How does a small protein grip helices whose greasy side chains lie right beside charged ones? Covering nonpolar surface releases ordered water, but covering a charge is costly unless it finds a partner. That was the problem posed to a minibinder by this site on A-type ATP synthase subunit E. All structures and changes in binding described here were computed, not measured.

The target sequence: MSLQTVVEDIRDEARARAQEISDAADERAEEIIADAEADADQIREEREAEVERTIEQEREQRLSSAKLEAKQARLNARRDILEDVHGDVEDALAALEGDRREELTRALLDAAVDEFDDSDELSVYGRASDQSLLEDVLDDYDGATYAGERDCLGGVVVESNESRVRVNNTFDSILEDVWEDNLKAISDRLFEDQ

The starting binder: SGEAERRRIRKRRNRPWMPMLEILLEIFERRKRGVQAEFDGLGDGSEEDRERKAMLQPQLNEFAKIIARVRAILRMYRREERE

This is the structural model for those sequences.
């Protein structure tokens, strides 16, 4: 074996060891990069999931708030309509004239008189501007006389001189009864439809 | 006392309420017609007209529901009166 052969063998072993060290270093570097990329992917996935949950929660809150606002606006509109109509009804009742006013007044008076015995002497009160109407209408009612004014939109208050019964059949009182009994039912129906 | 109580029960069943309900119905119908006329007058809208229609449409819907309910109540009272 020549000296030149021994030198080449030593160089080949050195190159093989250098390549082994380089390959091991490359392999470790690849593992470090792969681990870092896996960690980055995990962080990104976690952030994306968190953002998606936040967006979903915000969307649900916005939808819930919008539904509540729409319900409040509908309830407010309904209340405003009913208040406006109540005022219009009061104005229309106060302005009611002629045969329509007489017809309503007679209906309220008939109902009131029905509450008393036929032998009772009845005192009838009404709006000041209705005095002539009531005096004329009462010609048809035995034992009932006009007795004075009452602060009301119209209709009658009837009192017995003998019993302690007083019947308030003014437009005001009947409107409140109708409003409470019938518009409560109407309001309940509107809520059910919503 | 028995007759007086029966008389009170009959009165609470409501005959004075029918003329009042008829007047209410007329007023609700009049108000609805006014809102409908305003709505119909906005038919060629700018954005402002479209927003006003969007405000008026729910009011027309509520009036229609109220009117239908009052008519149904009046039919009930008229039926009971004949019975």
């Amino acid at each position: 074996m020549s000296l030149q052969t021994v030198v080449e063998d030593i160089r080949d072993e050195a190159r093989a060891r250098a390549q082994e060290i380089s390959d091991a270093a490359d392999e470790r570097a690849e593992e470090i990069i792969a681990d870092a990329e896996a960690d980055a992917d995990q962080i990104r996935e976690e952030r994306e999931a968190e953002v998606e949950r936040t967006i979903e929660q915000e969307r649900e809150q916005r939808l819930s708030s919008a539904k509540l606002e729409a319900k409040q606006a509908r309830l407010n509109a309904r209340r405003d309509i009913l208040e406006d109509v109540h005022g219009d009804v009061e104005d229309a009742l106060a302005a009611l004239e002629g045969d329509r006013r007489e017809e309503l007044t007679r209906a309220l008076l008939d109902a009131a008189v029905d509450e008393f015995d036929d032998s009772d002497e009845l005192s009838v009160y009404g709006r000041a501007s209705d005095q002539s109407l009531l005096e004329d209408v009462l010609d048809d009612y035995d034992g009932a006389t006009y007795a004075g004014e009452r602060d009301c939109l119209g209709g009658v208050v009837v009192e017995s001189n003998e019993s302690r019964v007083r019947v308030n059949n003014t437009f005001d009182s009947i409107l409140e009864d109708v409003w409470e009994d019938n518009l409560k039912a109407i309001s309940d129906r509107l809520f059910e439809d919503q | 006392s028995g007759e007086a109580e029966r008389r009170r029960i009959r009165k609470r069943r409501n005959r004075p309420w029918m003329p009042m309900l008829e007047i209410l119905l007329e007023i609700f119908e009049r108000r609805k017609r006014g809102v409908q006329a305003e709505f119909d007058g906005l038919g060629d809208g700018s954005e402002e007209d479209r927003e006003r229609k969007a405000m008026l449409q729910p009011q027309l819907n509520e009036f229609a529901k109220i009117i239908a309910r009052v008519r149904a109540i009046l039919r009930m009272y008229r039926r009971e009166e004949r019975e």

The binder's first helix laid Trp17, Met20, Leu21, Leu24, Ile27 and Phe28 across a nonpolar surface that included target Val85, Val89, Ile174 and Val178. Its second helix reached target Arg78, Ile81 and Ile186. Each variant made one swap in the running best, initially this starting design.

The complex bearing K11R was predicted to be about as tight as the starting one. Binder Lys11 had only grazed target Glu115, and arginine found no lasting partner. Both carry a positive charge, and neither seemed to make much use of it.

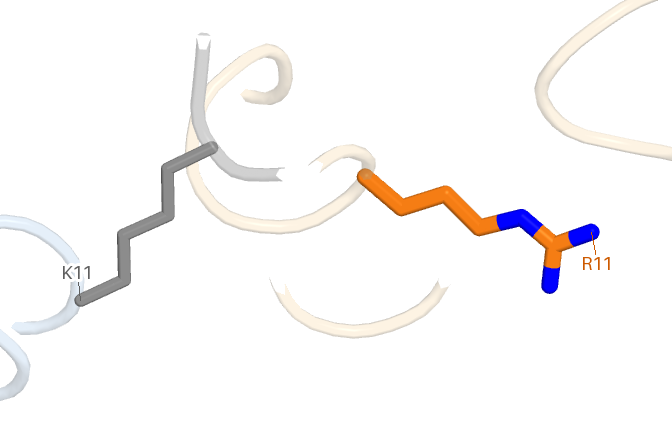
K11R, with the old side chain in gray overlaid on the new pose and the new one in orange; target residues, elsewhere blue, are too distant to appear. Each close-up shows one of several predicted models, with close polar atoms joined by dashes; only those that persist from model to model count as bonds in the text.

The binder was next changed by I27D, and predicted binding was impaired. Ile27 had rested against target Asp88, Val89 and Ala92, whereas the variant could not be placed with confidence. Aspartate probably both removed nonpolar cover and brought a negative charge up against Asp88.

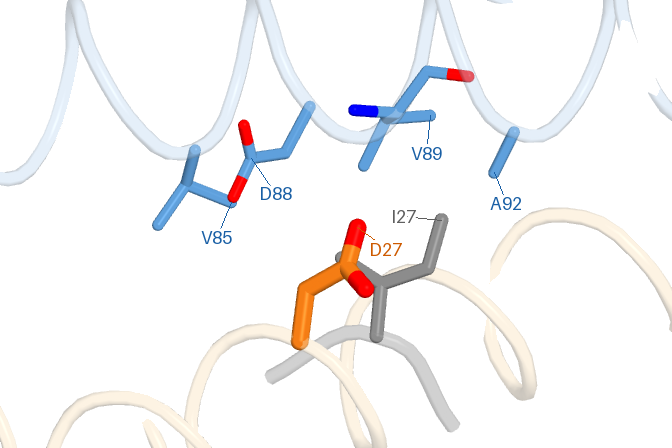
I27D beside target Val85, Asp88, Val89 and Ala92.

Against the running best, K11E was predicted to leave binding essentially unchanged. The faint contact with target Glu115 disappeared. Reversing a charge is a useful test of electrostatics, and the indifference here suggested that position 11 contributed little.

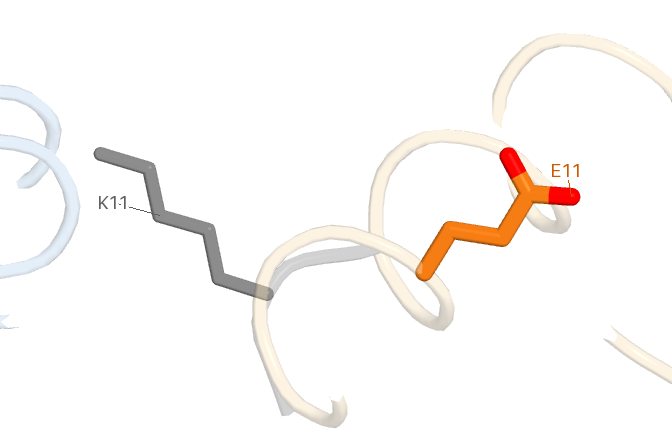
K11E, with the old binder overlaid on the new pose and no target residue near enough to draw.

With F28D, the modelled complex was likely looser. Binder Phe28 had covered target Val85 and Leu183; with aspartate, no reliable arrangement emerged. A carboxylate gives up favorable hydration when buried among hydrocarbons, which plausibly explained the loss.

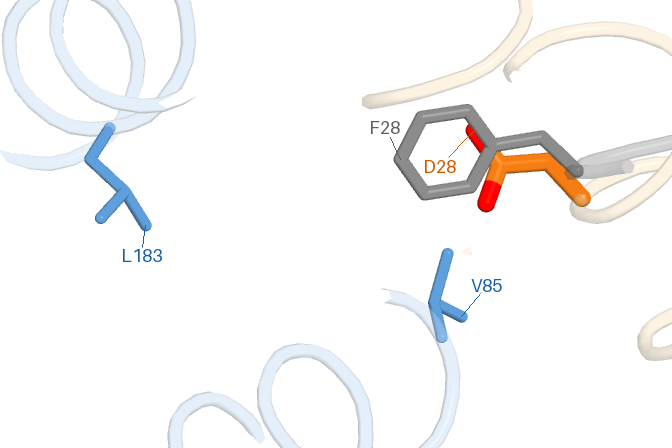
F28D with target Val85 and Leu183.

The swap I66M had no net effect on computed binding. Isoleucine had lightly brushed target Leu82, Ile186 and Leu190. Methionine settled against Ile81 and Leu82, but binder Leu24 lost contact with target Val89, perhaps cancelling the benefit. The starting design remained the running best.

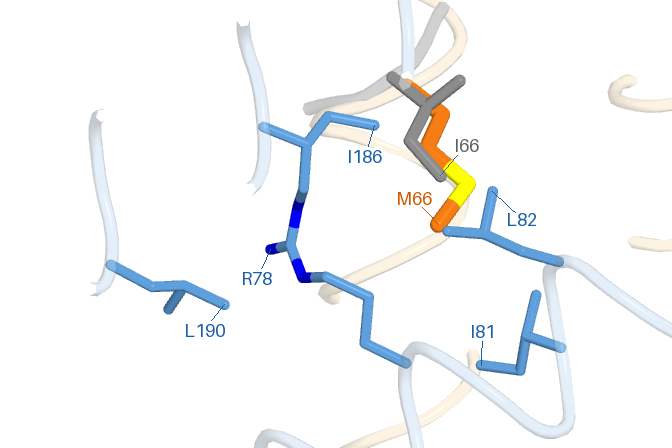
I66M among target Arg78, Ile81, Leu82, Ile186 and Leu190.

P16K was predicted to make a far better binder, and it became the running best. Proline had contacted target Leu108 and Ala111; lysine lay against Ala111 and Ile174. Elsewhere, binder Trp17 gained contact with target Asp181 and binder Tyr77 hydrogen-bonded to target Asn182, while binder Gln59 left target Ile81. Lysine's long hydrocarbon stem can serve as a packing surface, and replacing proline restores a backbone hydrogen-bond donor. Either might have helped the helix seat itself.

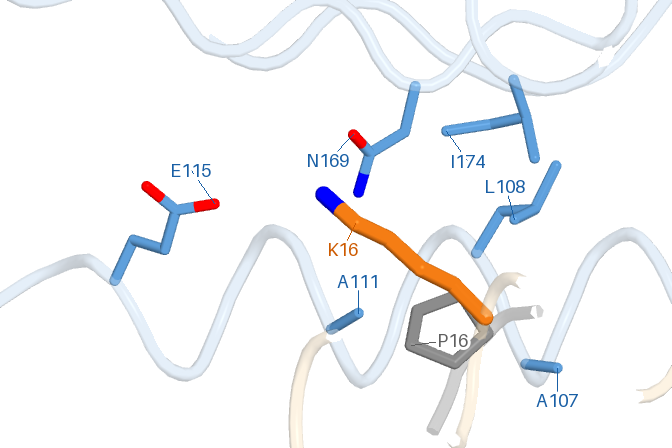
P16K with target Ala107, Leu108, Ala111, Glu115, Asn169 and Ile174.

The complex bearing E62Y was expected to be about as tight as the running best. The binder exchanged a salt bridge to target Arg78 for tyrosine contacts with Leu82 and Leu190. Its first helix gained nonpolar contacts, but its Phe63 left target Ile81, and its Trp17 and Tyr77 left target Asn182. The trade apparently balanced, and Glu62 stayed.

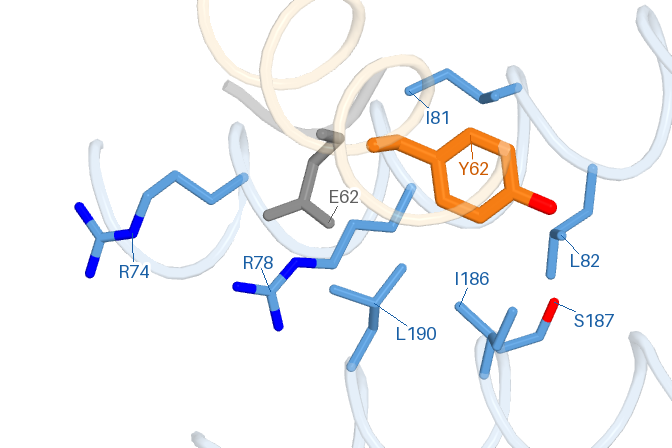
E62Y amid target residues including Arg78, Leu82 and Leu190.

The binder was then changed by P58I, which enhanced predicted binding and was carried forward. Proline had made no consistent contact, while isoleucine reached target Ala73 and Arg74. Binder Leu24, Ile27 and Phe28 also picked up target Leu175, Val85 and Ile81, respectively, although the Glu62 salt bridge was lost. Added nonpolar contact and a more regular second helix were both plausible causes.

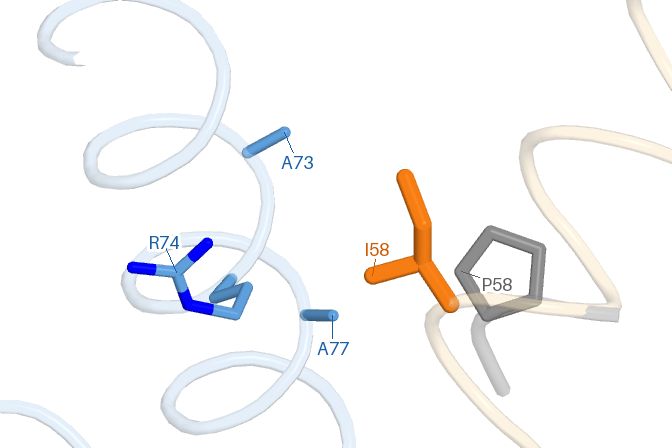
P58I facing target Ala73, Arg74 and Ala77.

Against that running best, L24I was predicted to give a better binder, and it too was kept. Both isomers touched target Val89, Leu175, Trp179 and Leu183, so the local contacts did not explain the gain. Isoleucine branches closer to the backbone and may have fitted more snugly. Binder Glu62 also regained its bridge to target Arg78, though earlier variants had lost it without evident harm.

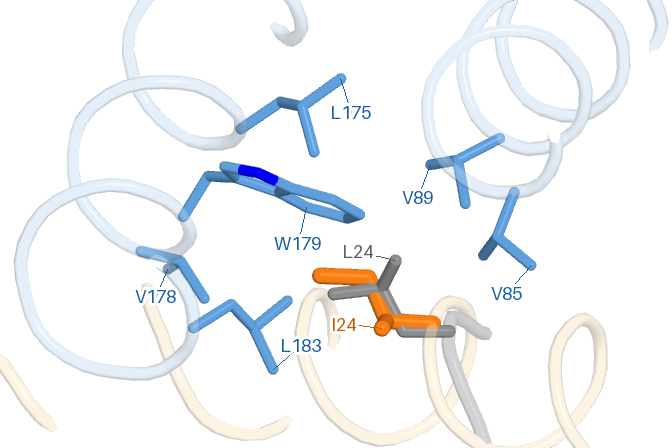
L24I surrounded by target Val85, Val89, Leu175, Val178, Trp179 and Leu183.

With F63W, the modelled complex was likely much looser. Phenylalanine had contacted target Ile81, and tryptophan added Val85. However, binder Ile24 lost target Trp179, and binder Ile27 exchanged target Val85 and Asp88 for Ala92. The larger ring may have pushed the first helix out of position, a reason to look beyond the swapped residue when judging new contacts.

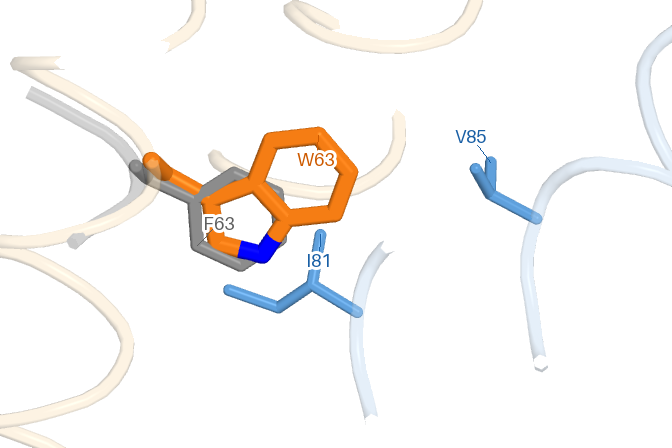
F63W against target Ile81 and Val85.

Shortening a side chain through I23V brought no net change in predicted binding. Binder Ile23 had only skimmed target Val89, Leu93, Arg100 and Leu104, and valine skimmed all but the last. The missing carbon had probably buried little surface.

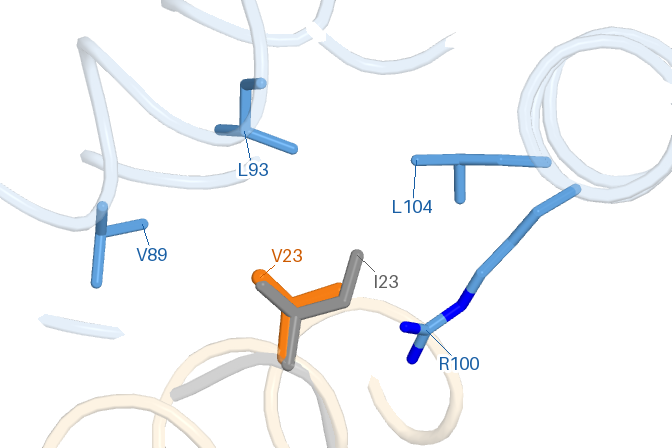
I23V near target Val89, Leu93, Arg100 and Leu104.

R8H was expected to leave affinity about where it stood. Histidine formed a hydrogen bond to target Asp114, which arginine had scarcely reached. An exposed hydrogen bond largely replaces one to water, which could explain the lack of benefit.

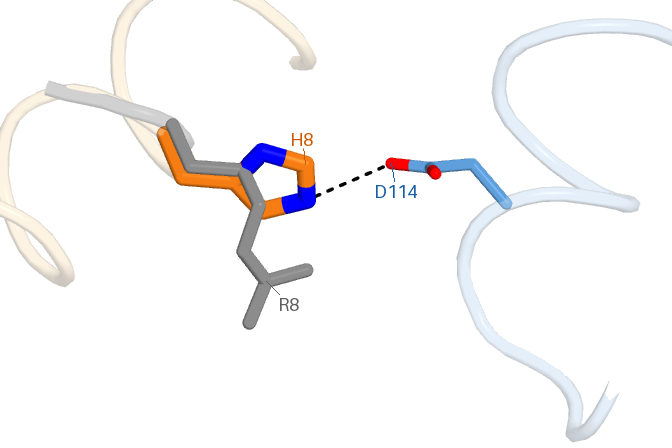
R8H with target Asp114.

The complex bearing I58M was computed to be about as stable as the running best. Methionine met the same target residues as isoleucine, Ala73 and Arg74, suggesting that either nonpolar shape could do the job once proline was gone. Ile58 was retained.

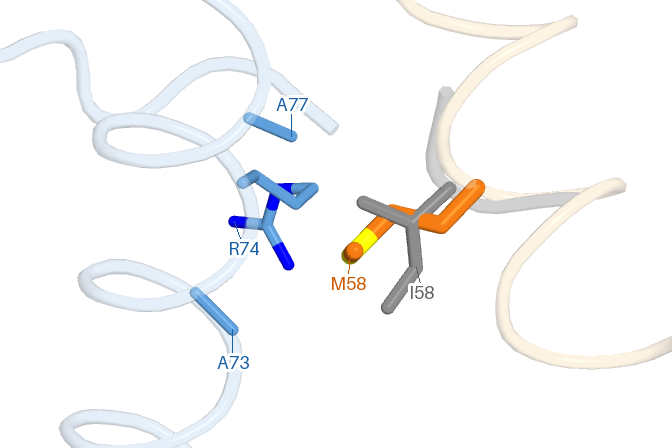
I58M beside target Ala73, Arg74 and Ala77.

Changing the binder by E81M had no net effect on modelled binding. Neither side chain, near the end of the second helix, held any lasting contact with the target, so the added nonpolar surface apparently had nothing to cover.

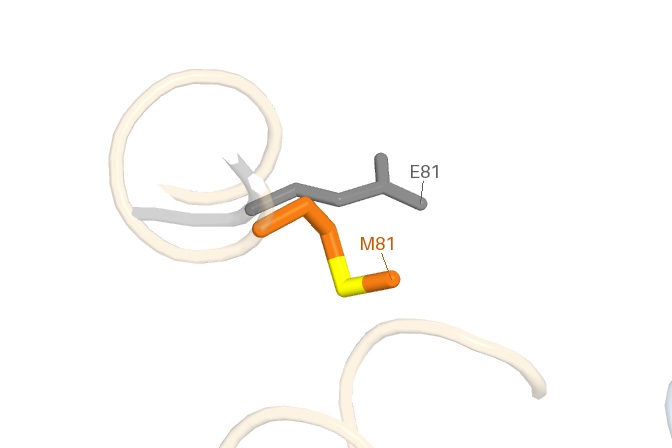
E81M, with no target residue close enough to show.

R15M was predicted to leave the binder neither better nor poorer. Methionine lay more closely against target Ala107, Asp110 and Ala111 than arginine had, and binder Arg8 gained a salt bridge to target Asp114. These contacts may have been too exposed to matter, and the swap was not kept.

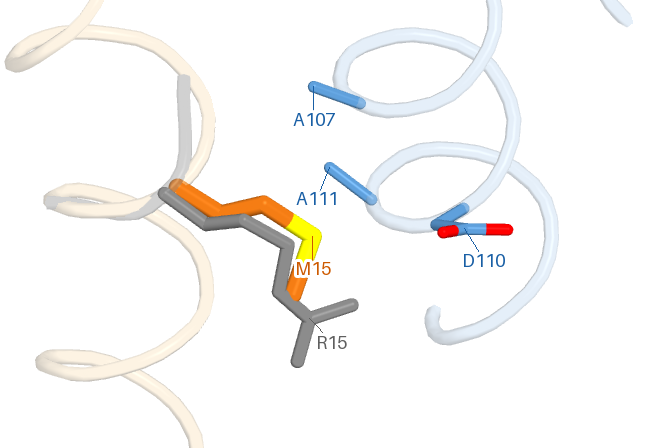
R15M alongside target Ala107, Asp110 and Ala111.

With F28M, the predicted complex was likely no tighter or looser. Methionine preserved contact with target Val85 and Leu183 while giving up Ile81 and Leu82. Set beside F28D, this suggested that position 28 needed nonpolar bulk more than an aromatic ring. Phe28 stayed.

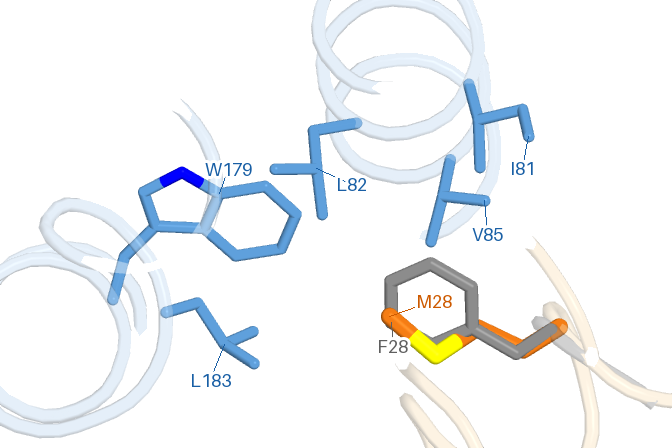
F28M among target Ile81, Leu82, Val85, Trp179 and Leu183.

The best design overall combined P16K, P58I and L24I. It had a confidently modelled interface and was predicted to bind far better than the start.

Its sequence: SGEAERRRIRKRRNRKWMPMLEIILEIFERRKRGVQAEFDGLGDGSEEDRERKAMLQIQLNEFAKIIARVRAILRMYRREERE

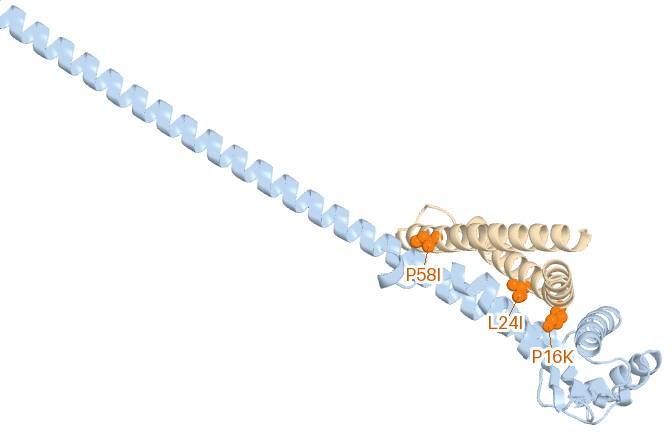
The final complex, with the target pale blue, the binder pale orange and the side chains changed by P16K, L24I and P58I as orange spheres.

The predictions favored a binder with a closely fitted nonpolar face, in which Trp17, Met20, Leu21, Ile24, Ile27 and Phe28 covered the target's helices around Val85, Val89, Leu175, Val178 and Leu183. They preferred isoleucine to leucine at binder position 24 and to aspartate at 27, and accepted phenylalanine or methionine at 28. In place of the prolines, they favored lysine at 16 and isoleucine or methionine at 58. Around this face, binder Arg12, Glu26, Arg31 and Glu62 paired with opposite charges on the target, although Glu62 was replaceable and the others went untested.

The changes to avoid, on these predictions, were aspartate within the nonpolar face and enlargement of Phe63 to tryptophan. Swaps at lightly engaged or distant binder positions, such as 8, 11, 15, 23 and 81, offered little even when they added contacts.